# Minibinder substitutions against a stress-response A/B barrel protein

The target was a stress-response A/B barrel domain-containing protein from Sphingobacteriales.

Target sequence: MLLKNTFVHHVHFWLKDKADKQLLIDGLNTLLPIPHIREIHIGVPAETFRSVVDRSYDVSLLLLFDSPEAQEAYQVDPTHVLFADNWAKPLCSKVVVSDSVNI

Starting binder sequence: MSEEELRREALERAAEVVEEARRRGEELEVVSFMKVRTVLRDEDGRYVKVSGFLAVLRSPRRVIVLEAVEAEGEVGVLRYMMPKQ

Co-folded model of the target and the binder:
Amino acid sequence: MLLKNTFVHHVHFWLKDKADKQLLIDGLNTLLPIPHIREIHIGVPAETFRSVVDRSYDVSLLLLFDSPEAQEAYQVDPTHVLFADNWAKPLCSKVVVSDSVNI
Amino acid sequence: MSEEELRREALERAAEVVEEARRRGEELEVVSFMKVRTVLRDEDGRYVKVSGFLAVLRSPRRVIVLEAVEAEGEVGVLRYMMPKQ
């Protein structure tokens, strides 16, 4: 069934030091209490190896929001700002964000 | 400072903030309390790994995040960053 009324915020993280993967995941877990988040998935590359599969990232984050406004509220939430400043920026060499809305 | 002492300090600070808010008519609640490892900047601008506790307090009006963390010591190295007040 197609998702309705959904804003998808999908983020892929590349670590400067791979030994810091759990530290980044600990930071991602601090986002859980943010009330605007409808659903959250924190992941690593699956064991799939077809040529079209990008396995180069270290950690993925998928967030569902009920609206663009909910996502904006998440962006400015002090908990999210702390995550960006104390985990994402110091630990990651690259971050790619893909935002989408339902058709 | 021991992990137990740091945990106690974080909880005491969270309680102080809740009480201060209540006296002003605001109902802040501690919605999350967790052991954390994170990275802070030291006085030289370098990133330093720290560990301790993080409390998240929420009301309908605002979110407050409190940290009580100290630098992760190497063998024979004492803490050189203090928890935020």
């Amino acid at each position: 069934m197609l998702l309705k009324n959904t804003f998808v915020h999908h983020v892929h993280f590349w670590l400067k030091d791979k030994a810091d993967k759990q530290l980044l995941i600990d930071g991602l877990n601090t986002l859980l209490p943010i009330p605007h988040i409808r659903e959250i998935h924190i992941g690593v590359p699956a064991e799939t190896f077809r040529s079209v599969v990008d396995r180069s990232y270290d950690v993925s984050l998928l967030l569902l929001f009920d609206s663009p406004e909910a996502q904006e509220a998440y962006q400015v939430d002090p908990t999210h700002v702390l995550f960006a400043d104390n985990w994402a920026k110091p630990l990651c060499s690259k971050v790619v964000v893909s935002d989408s809305v339902n058709i | 400072m021991s992990e137990e002492e740091l945990r106690r300090e974080a909880l005491e600070r969270a309680a102080e903030v809740v009480e201060e808010a209540r006296r002003r008519g605001e109902e802040l609640e501690v919605v999350s309390f967790m052991k954390v490892r994170t990275v802070l900047r030291d006085e030289d601008g370098r990133y330093v790994k720290v560990s301790g506790f993080l409390a998240v307090l929420r009301s309908p009006r605002r979110v407050i995040v409190l940290e009580a963390v100290e630098a992760e010591g190497e063998v024979g190295v004492l803490r050189y960053m203090m928890p935020k007040q």

All structures and binding effects here came from computation, and none was measured.

## Design 1: R37F/T38W

There was reason to expect that R37F/T38W weakened binding relative to the parent, here the starting binder. On the binder's first strand, R37 had hydrogen-bonded through its backbone to target W87, while T38 lay against W87 and bonded to the backbone of target N86. The variant could not be placed reliably. Losing the threonine hydroxyl may have mattered, but the two substitutions were not separated.

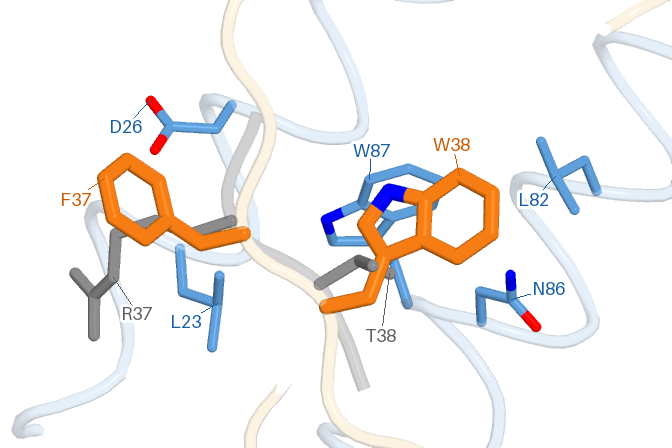
R37F/T38W laid onto the parent's pose, with old side chains gray, new ones orange, and target L23, N86 and W87 among the blue residues. Throughout, dashed lines are the polar contacts of just the one model drawn; a bond that most other predictions lack is treated as absent in the text.

## Design 2: V63Y

Against the target, the V63Y variant was predicted to perform worse than the parent. Binder V63, on strand 4, had rested on target P78, and with tyrosine no dependable binding arrangement emerged. A compact aliphatic group probably suited this spot better than a large ring.

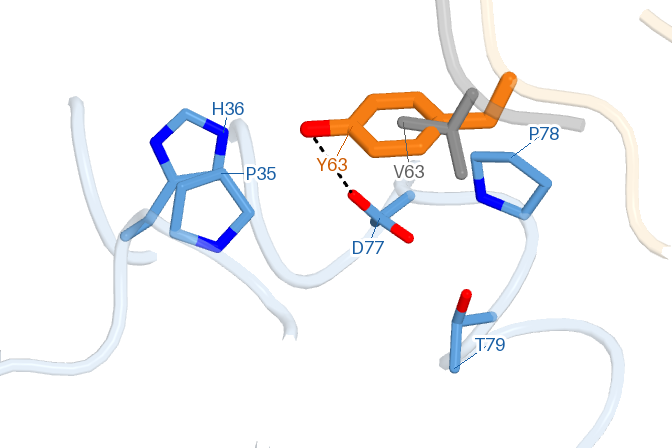
V63Y shown with target P35, H36, D77, P78 and T79.

## Design 3: V56R/P83E

For V56R/P83E, the computed binding verdict was favorable. On binder strand 3, V56 had only grazed target T79, whereas R56 hydrogen-bonded to it and formed a salt bridge with target D77. Arginine's reach and positive charge appeared well matched to this pair. Binder loop position 83 made no lasting contact before or after.

Binder M34, L54 and M82 gained contacts with target P33, T30 and V76, respectively. Binder V39 lost its backbone pairing with target N86 and its contact with L91, and binder R58 left target P35. This design became the parent.

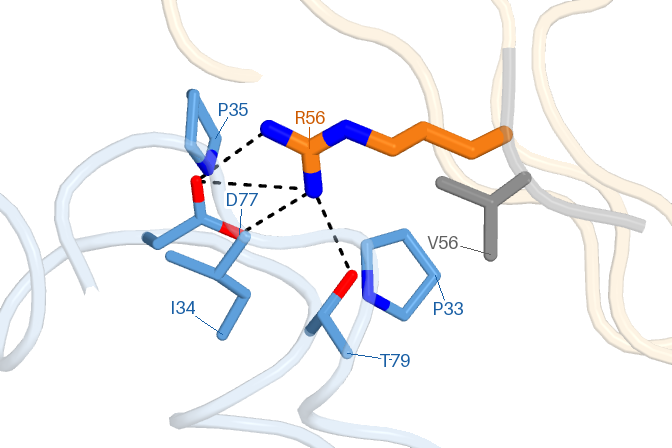
V56R shown with target P33, P35, D77 and T79.

## Design 4: Y47F/Y80E

Y47F/Y80E was expected to make binding much weaker than the parent's. Binder Y47, on strand 2, had lain against target P90, and binder loop residue Y80 against target L82. The variant's position on the target was uncertain. Either the missing hydroxyl at 47 or a carboxylate beside a hydrophobic leucine could have been responsible.

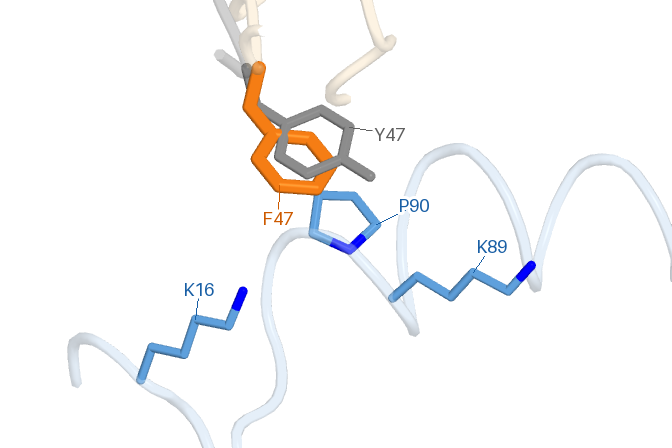
Y47F laid onto the parent's pose, with target K16, K89 and P90.

## Design 5: E67Y

The E67Y variant outperformed the parent in the predictions. Binder E67, on strand 4, had touched target L82 and hydrogen-bonded to target N86, yet Y67 held no consistent contact, so local contacts did not explain the gain. The benefit may have been indirect: binder V36 now met target D26 and T30, and binder R37 met target L23. E67Y was carried forward.

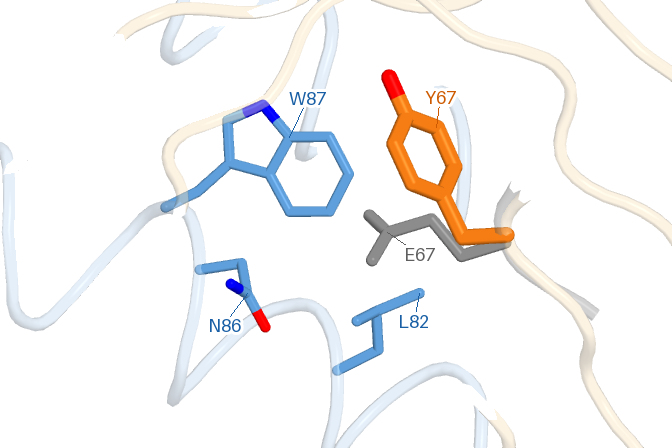
E67Y shown with target L82, N86 and W87.

## Design 6: R56V

For the reversion R56V, the predicted verdict on binding was strongly unfavorable. Valine gave up the salt bridge to target D77 and the hydrogen bond to T79, which it only brushed. The binder shifted, its V36 leaving target D26 and T30 and its L54 leaving T30. Binder R58 picked up target D77 and binder V65 reached target L82, without making up the loss. Because E83 stayed, this design isolated the value of R56.

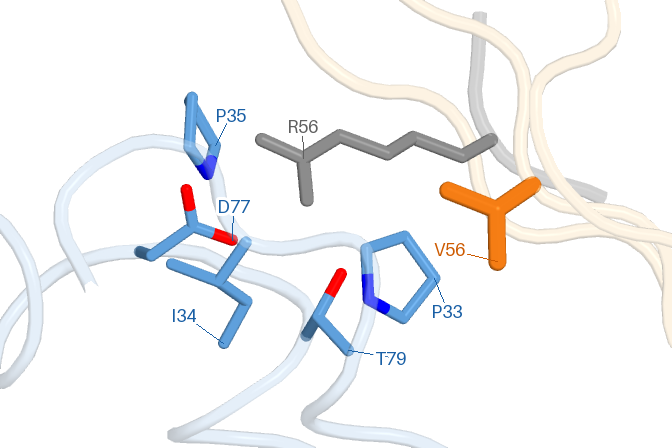
R56V shown with target P33, P35, D77 and T79.

## Design 7: V36N/L54H

There were grounds to expect much weaker binding from V36N/L54H. In the parent, V36 on strand 1 contacted target D26, T30 and W87, and L54 on strand 3 also contacted T30. No trustworthy complex was obtained. Both substitutions added polarity, which plausibly disturbed a shared nonpolar patch.

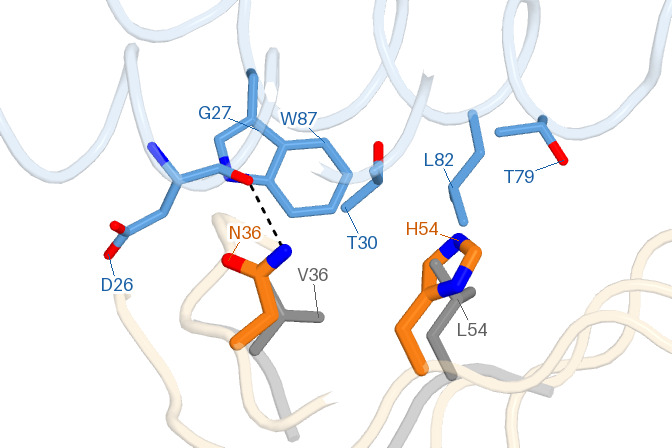
V36N/L54H shown with target D26, T30, L82 and W87.

## Design 8: Y47F/R56M

Against the target, the modelled Y47F/R56M variant fared far worse than the parent. Binder F47 kept the contact with target P90. M56 touched target T79 but replaced neither the hydrogen bond to it nor the salt bridge to D77. As with R56V, binder V36 lost target D26 and T30, binder L54 lost T30, and binder V65 gained target L82. The resemblance suggested that length without charge was insufficient at 56, though Y47F may have contributed.

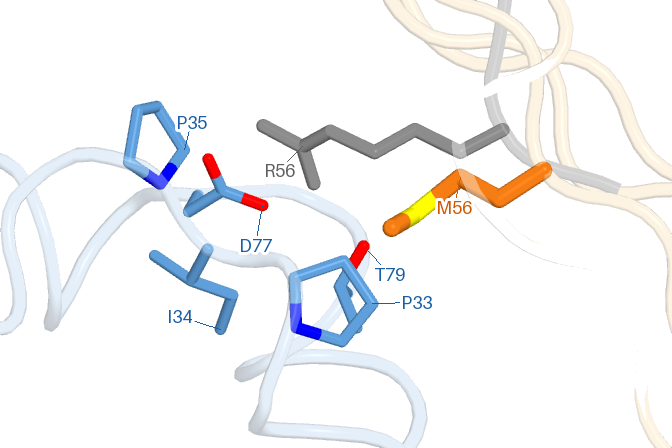
R56M shown with target P33, P35, D77 and T79.

## Design 9: M82P

The computed binding verdict on M82P was unfavorable. Binder loop residue M82 had spanned target V76, D77 and P78, but proline reached only P78. Binder V36 also lost target D26 and W87. The long, flexible methionine probably covered a surface that a short, rigid ring could not.

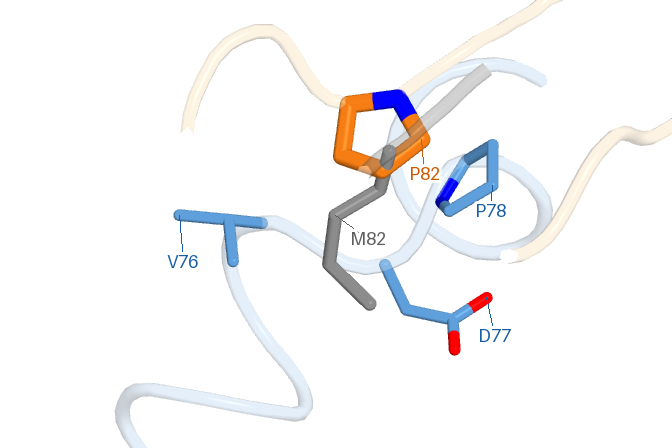
M82P shown with target V76, D77 and P78.

## Design 10: V36Y/Y47Q

V36Y/Y47Q was expected to weaken binding greatly. The parent had set V36 against target D26, T30 and W87, and Y47 against target P90, while the variant found no well-defined placement. Crowding at 36 and loss of the aromatic face at 47 were both possible causes.

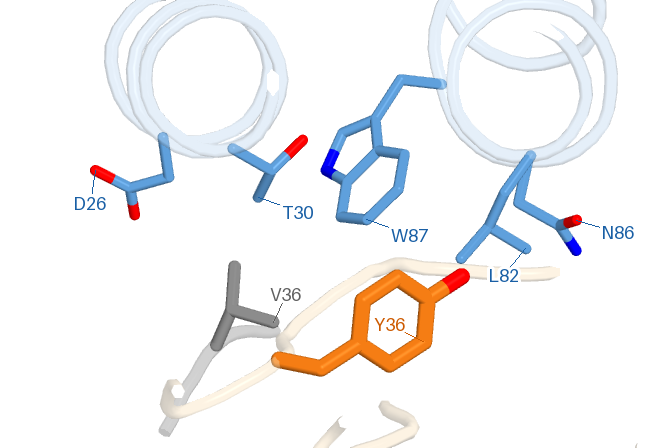
V36Y laid onto the parent's pose, with target D26, T30 and W87.

## Design 11: T38Y

The T38Y variant was predicted to perform far worse than the parent. Binder T38 had hydrogen-bonded to the backbone of target N86 while nestling against W87, and with tyrosine the complex could not be modelled with confidence. Tyrosine carries its hydroxyl much farther from the main chain, so this site likely needed a short polar residue. That reading also fitted R37F/T38W.

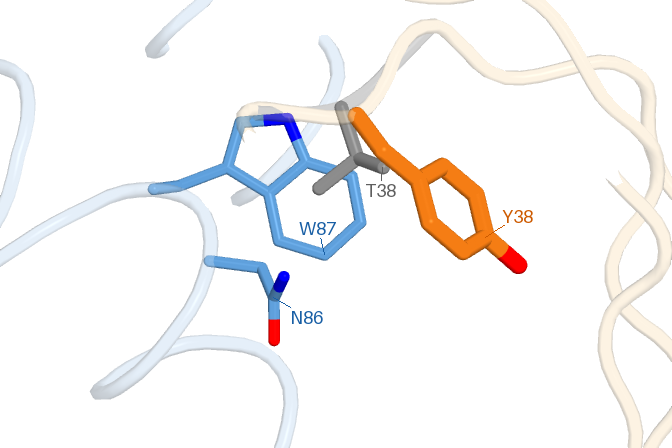
T38Y shown with target N86 and W87.

## Design 12: R37I/L78Y

For R37I/L78Y, the predicted binding verdict was unfavorable. Binder I37 retained arginine's contact with target L23 and its backbone hydrogen bond to W87, and binder loop position 78 had no regular target partner in either form. Binder Y67 gained target L82, but binder V36 lost target D26 and T30, and binder V63 lost target P78. The cost may have come from these indirect changes and could not be assigned to either substitution.

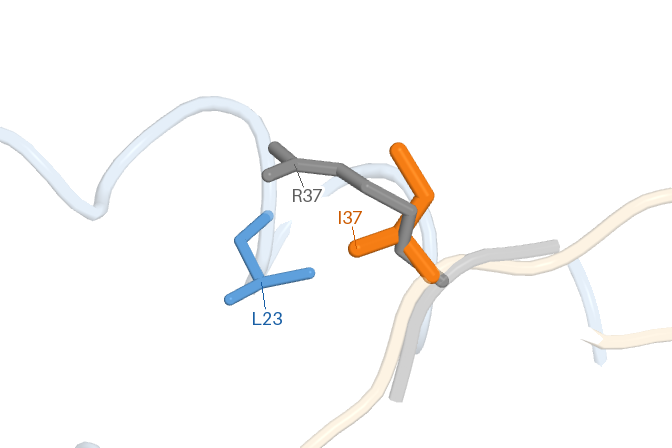
R37I shown with target L23.

## Design 13: L54M/Y67R

There was reason to expect that L54M/Y67R made binding much stronger. Binder M54 kept leucine's contact with target T30. Unlike tyrosine, R67 lay along target L82 and hydrogen-bonded to target N86, a pairing suited to arginine's aliphatic stem and polar tip. Binder V65 also gained L82, although binder V36 lost target D26 and T30, and binder M82 lost target V76. The new contacts centered on 67, but neither substitution was tested alone. Both entered the new parent.

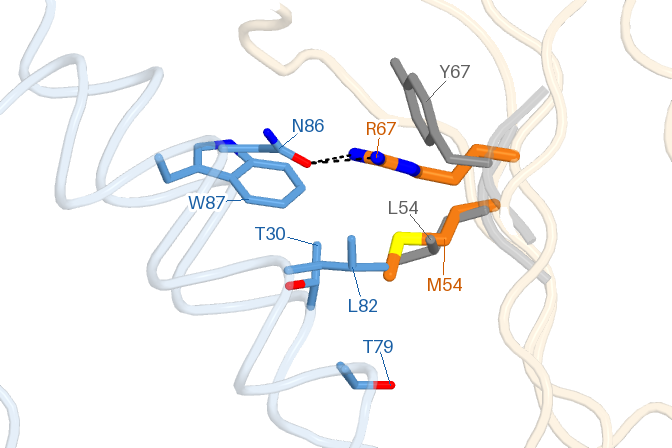
L54M/Y67R shown with target T30, T79, L82, N86 and W87.

## Design 14: V36I/R67K

In the predictions, the V36I/R67K variant fell far below the parent. Binder V36 had leaned on target W87, whereas I36 only skimmed target T30. K67 scarcely reached target L82 and N86 and lacked arginine's hydrogen bond. Both substitutions were conservative, suggesting that exact shape mattered at one or both sites.

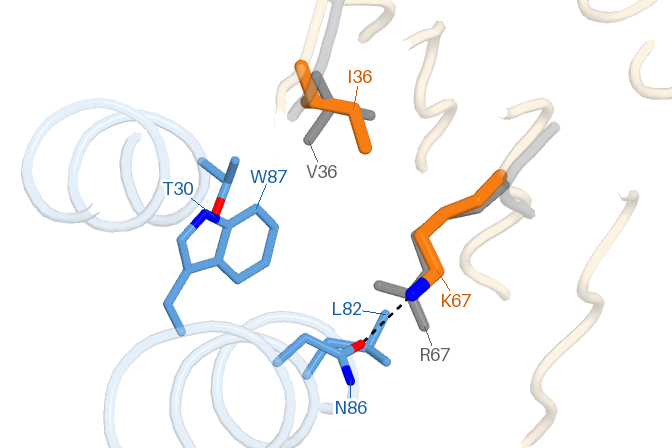
V36I/R67K shown with target T30, L82, N86 and W87.

## Design 15: Y47K/V63W

The computed verdict on Y47K/V63W was strongly unfavorable for binding. Binder K47 still touched target P90 but brought a positive charge close to target K16. Binder W63 kept target P78 and added P35. Meanwhile, binder V65 lost target P78 and T79, and binder V39 lost a backbone hydrogen bond to target N86. Charge repulsion and excess bulk could each have contributed, the latter consistent with V63Y.

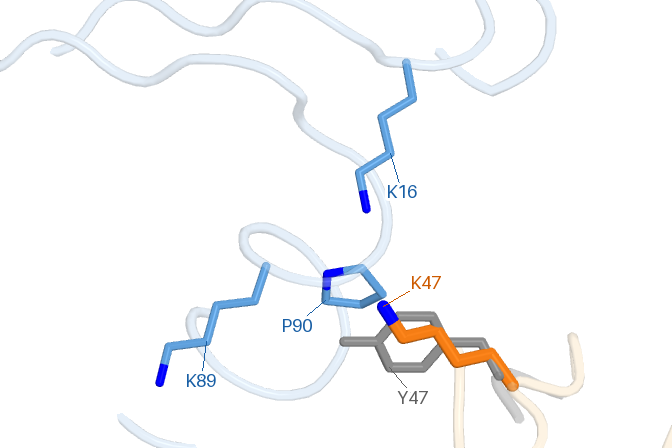
Y47K shown with target K16, K89 and P90.

## Design 16: V39H/Y47M

Much weaker binding than the parent's was expected for V39H/Y47M. On binder strand 1, V39 had formed backbone hydrogen bonds with target N86 and sat against P90 and L91, sharing P90 with binder Y47. The variant's binding geometry remained unresolved. A polar ring at 39, the loss of an aromatic ring at 47, or both may have spoiled this hydrophobic fit.

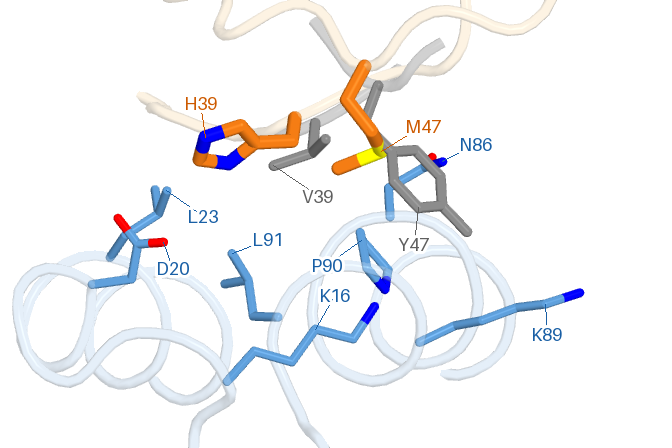
V39H/Y47M laid onto the parent's pose, with target K16, N86, P90 and L91.

## The best design and what the target favored

Design 13 ranked highest and was predicted to bind far better than the starting binder, from which it differed by L54M/V56R/E67R/P83E.

Final sequence: MSEEELRREALERAAEVVEEARRRGEELEVVSFMKVRTVLRDEDGRYVKVSGFMARLRSPRRVIVLRAVEAEGEVGVLRYMMEKQ

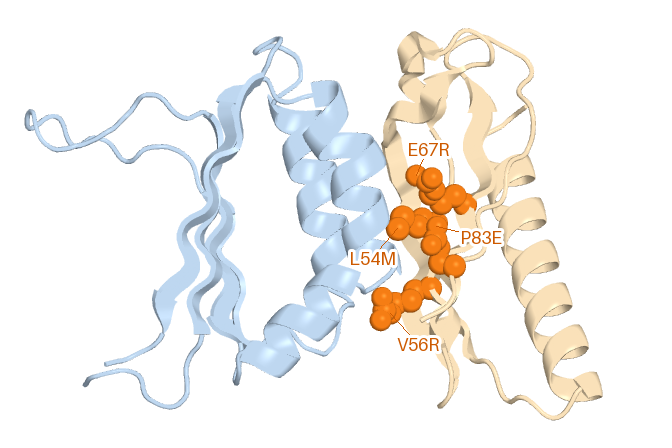
The final complex, with the target pale blue, the binder pale orange and side chains that differ from the start as orange spheres.

The predictions favored arginine at binder position 56, reaching target D77 and T79. They also favored arginine at 67, against target L82 and N86, in combination with binder M54 on target T30. Binder E83 was carried along without evidence of a contribution of its own.

On strand 1, the favored binder used compact V36, T38 and V39 against target N86, W87, P90 and L91, with backbone hydrogen bonds from its R37 and V39. Small nonpolar V63 and V65 and the flexible M82 covered the surface around target P78. Every design that replaced aromatic binder Y47, on target P90, ranked far worse, though each had a second substitution. Binder S32 and M34 on target P33, and the salt bridge from binder K49 to target D20, were present but untested.

The predictions argued against large rings at binder positions 38 and 63, uncharged replacements at 56, and proline at 82. Less certainly, because the evidence came from paired substitutions, they also disfavored changing binder V36 or V39, shortening R67 to lysine, and placing a positive charge beside target K16.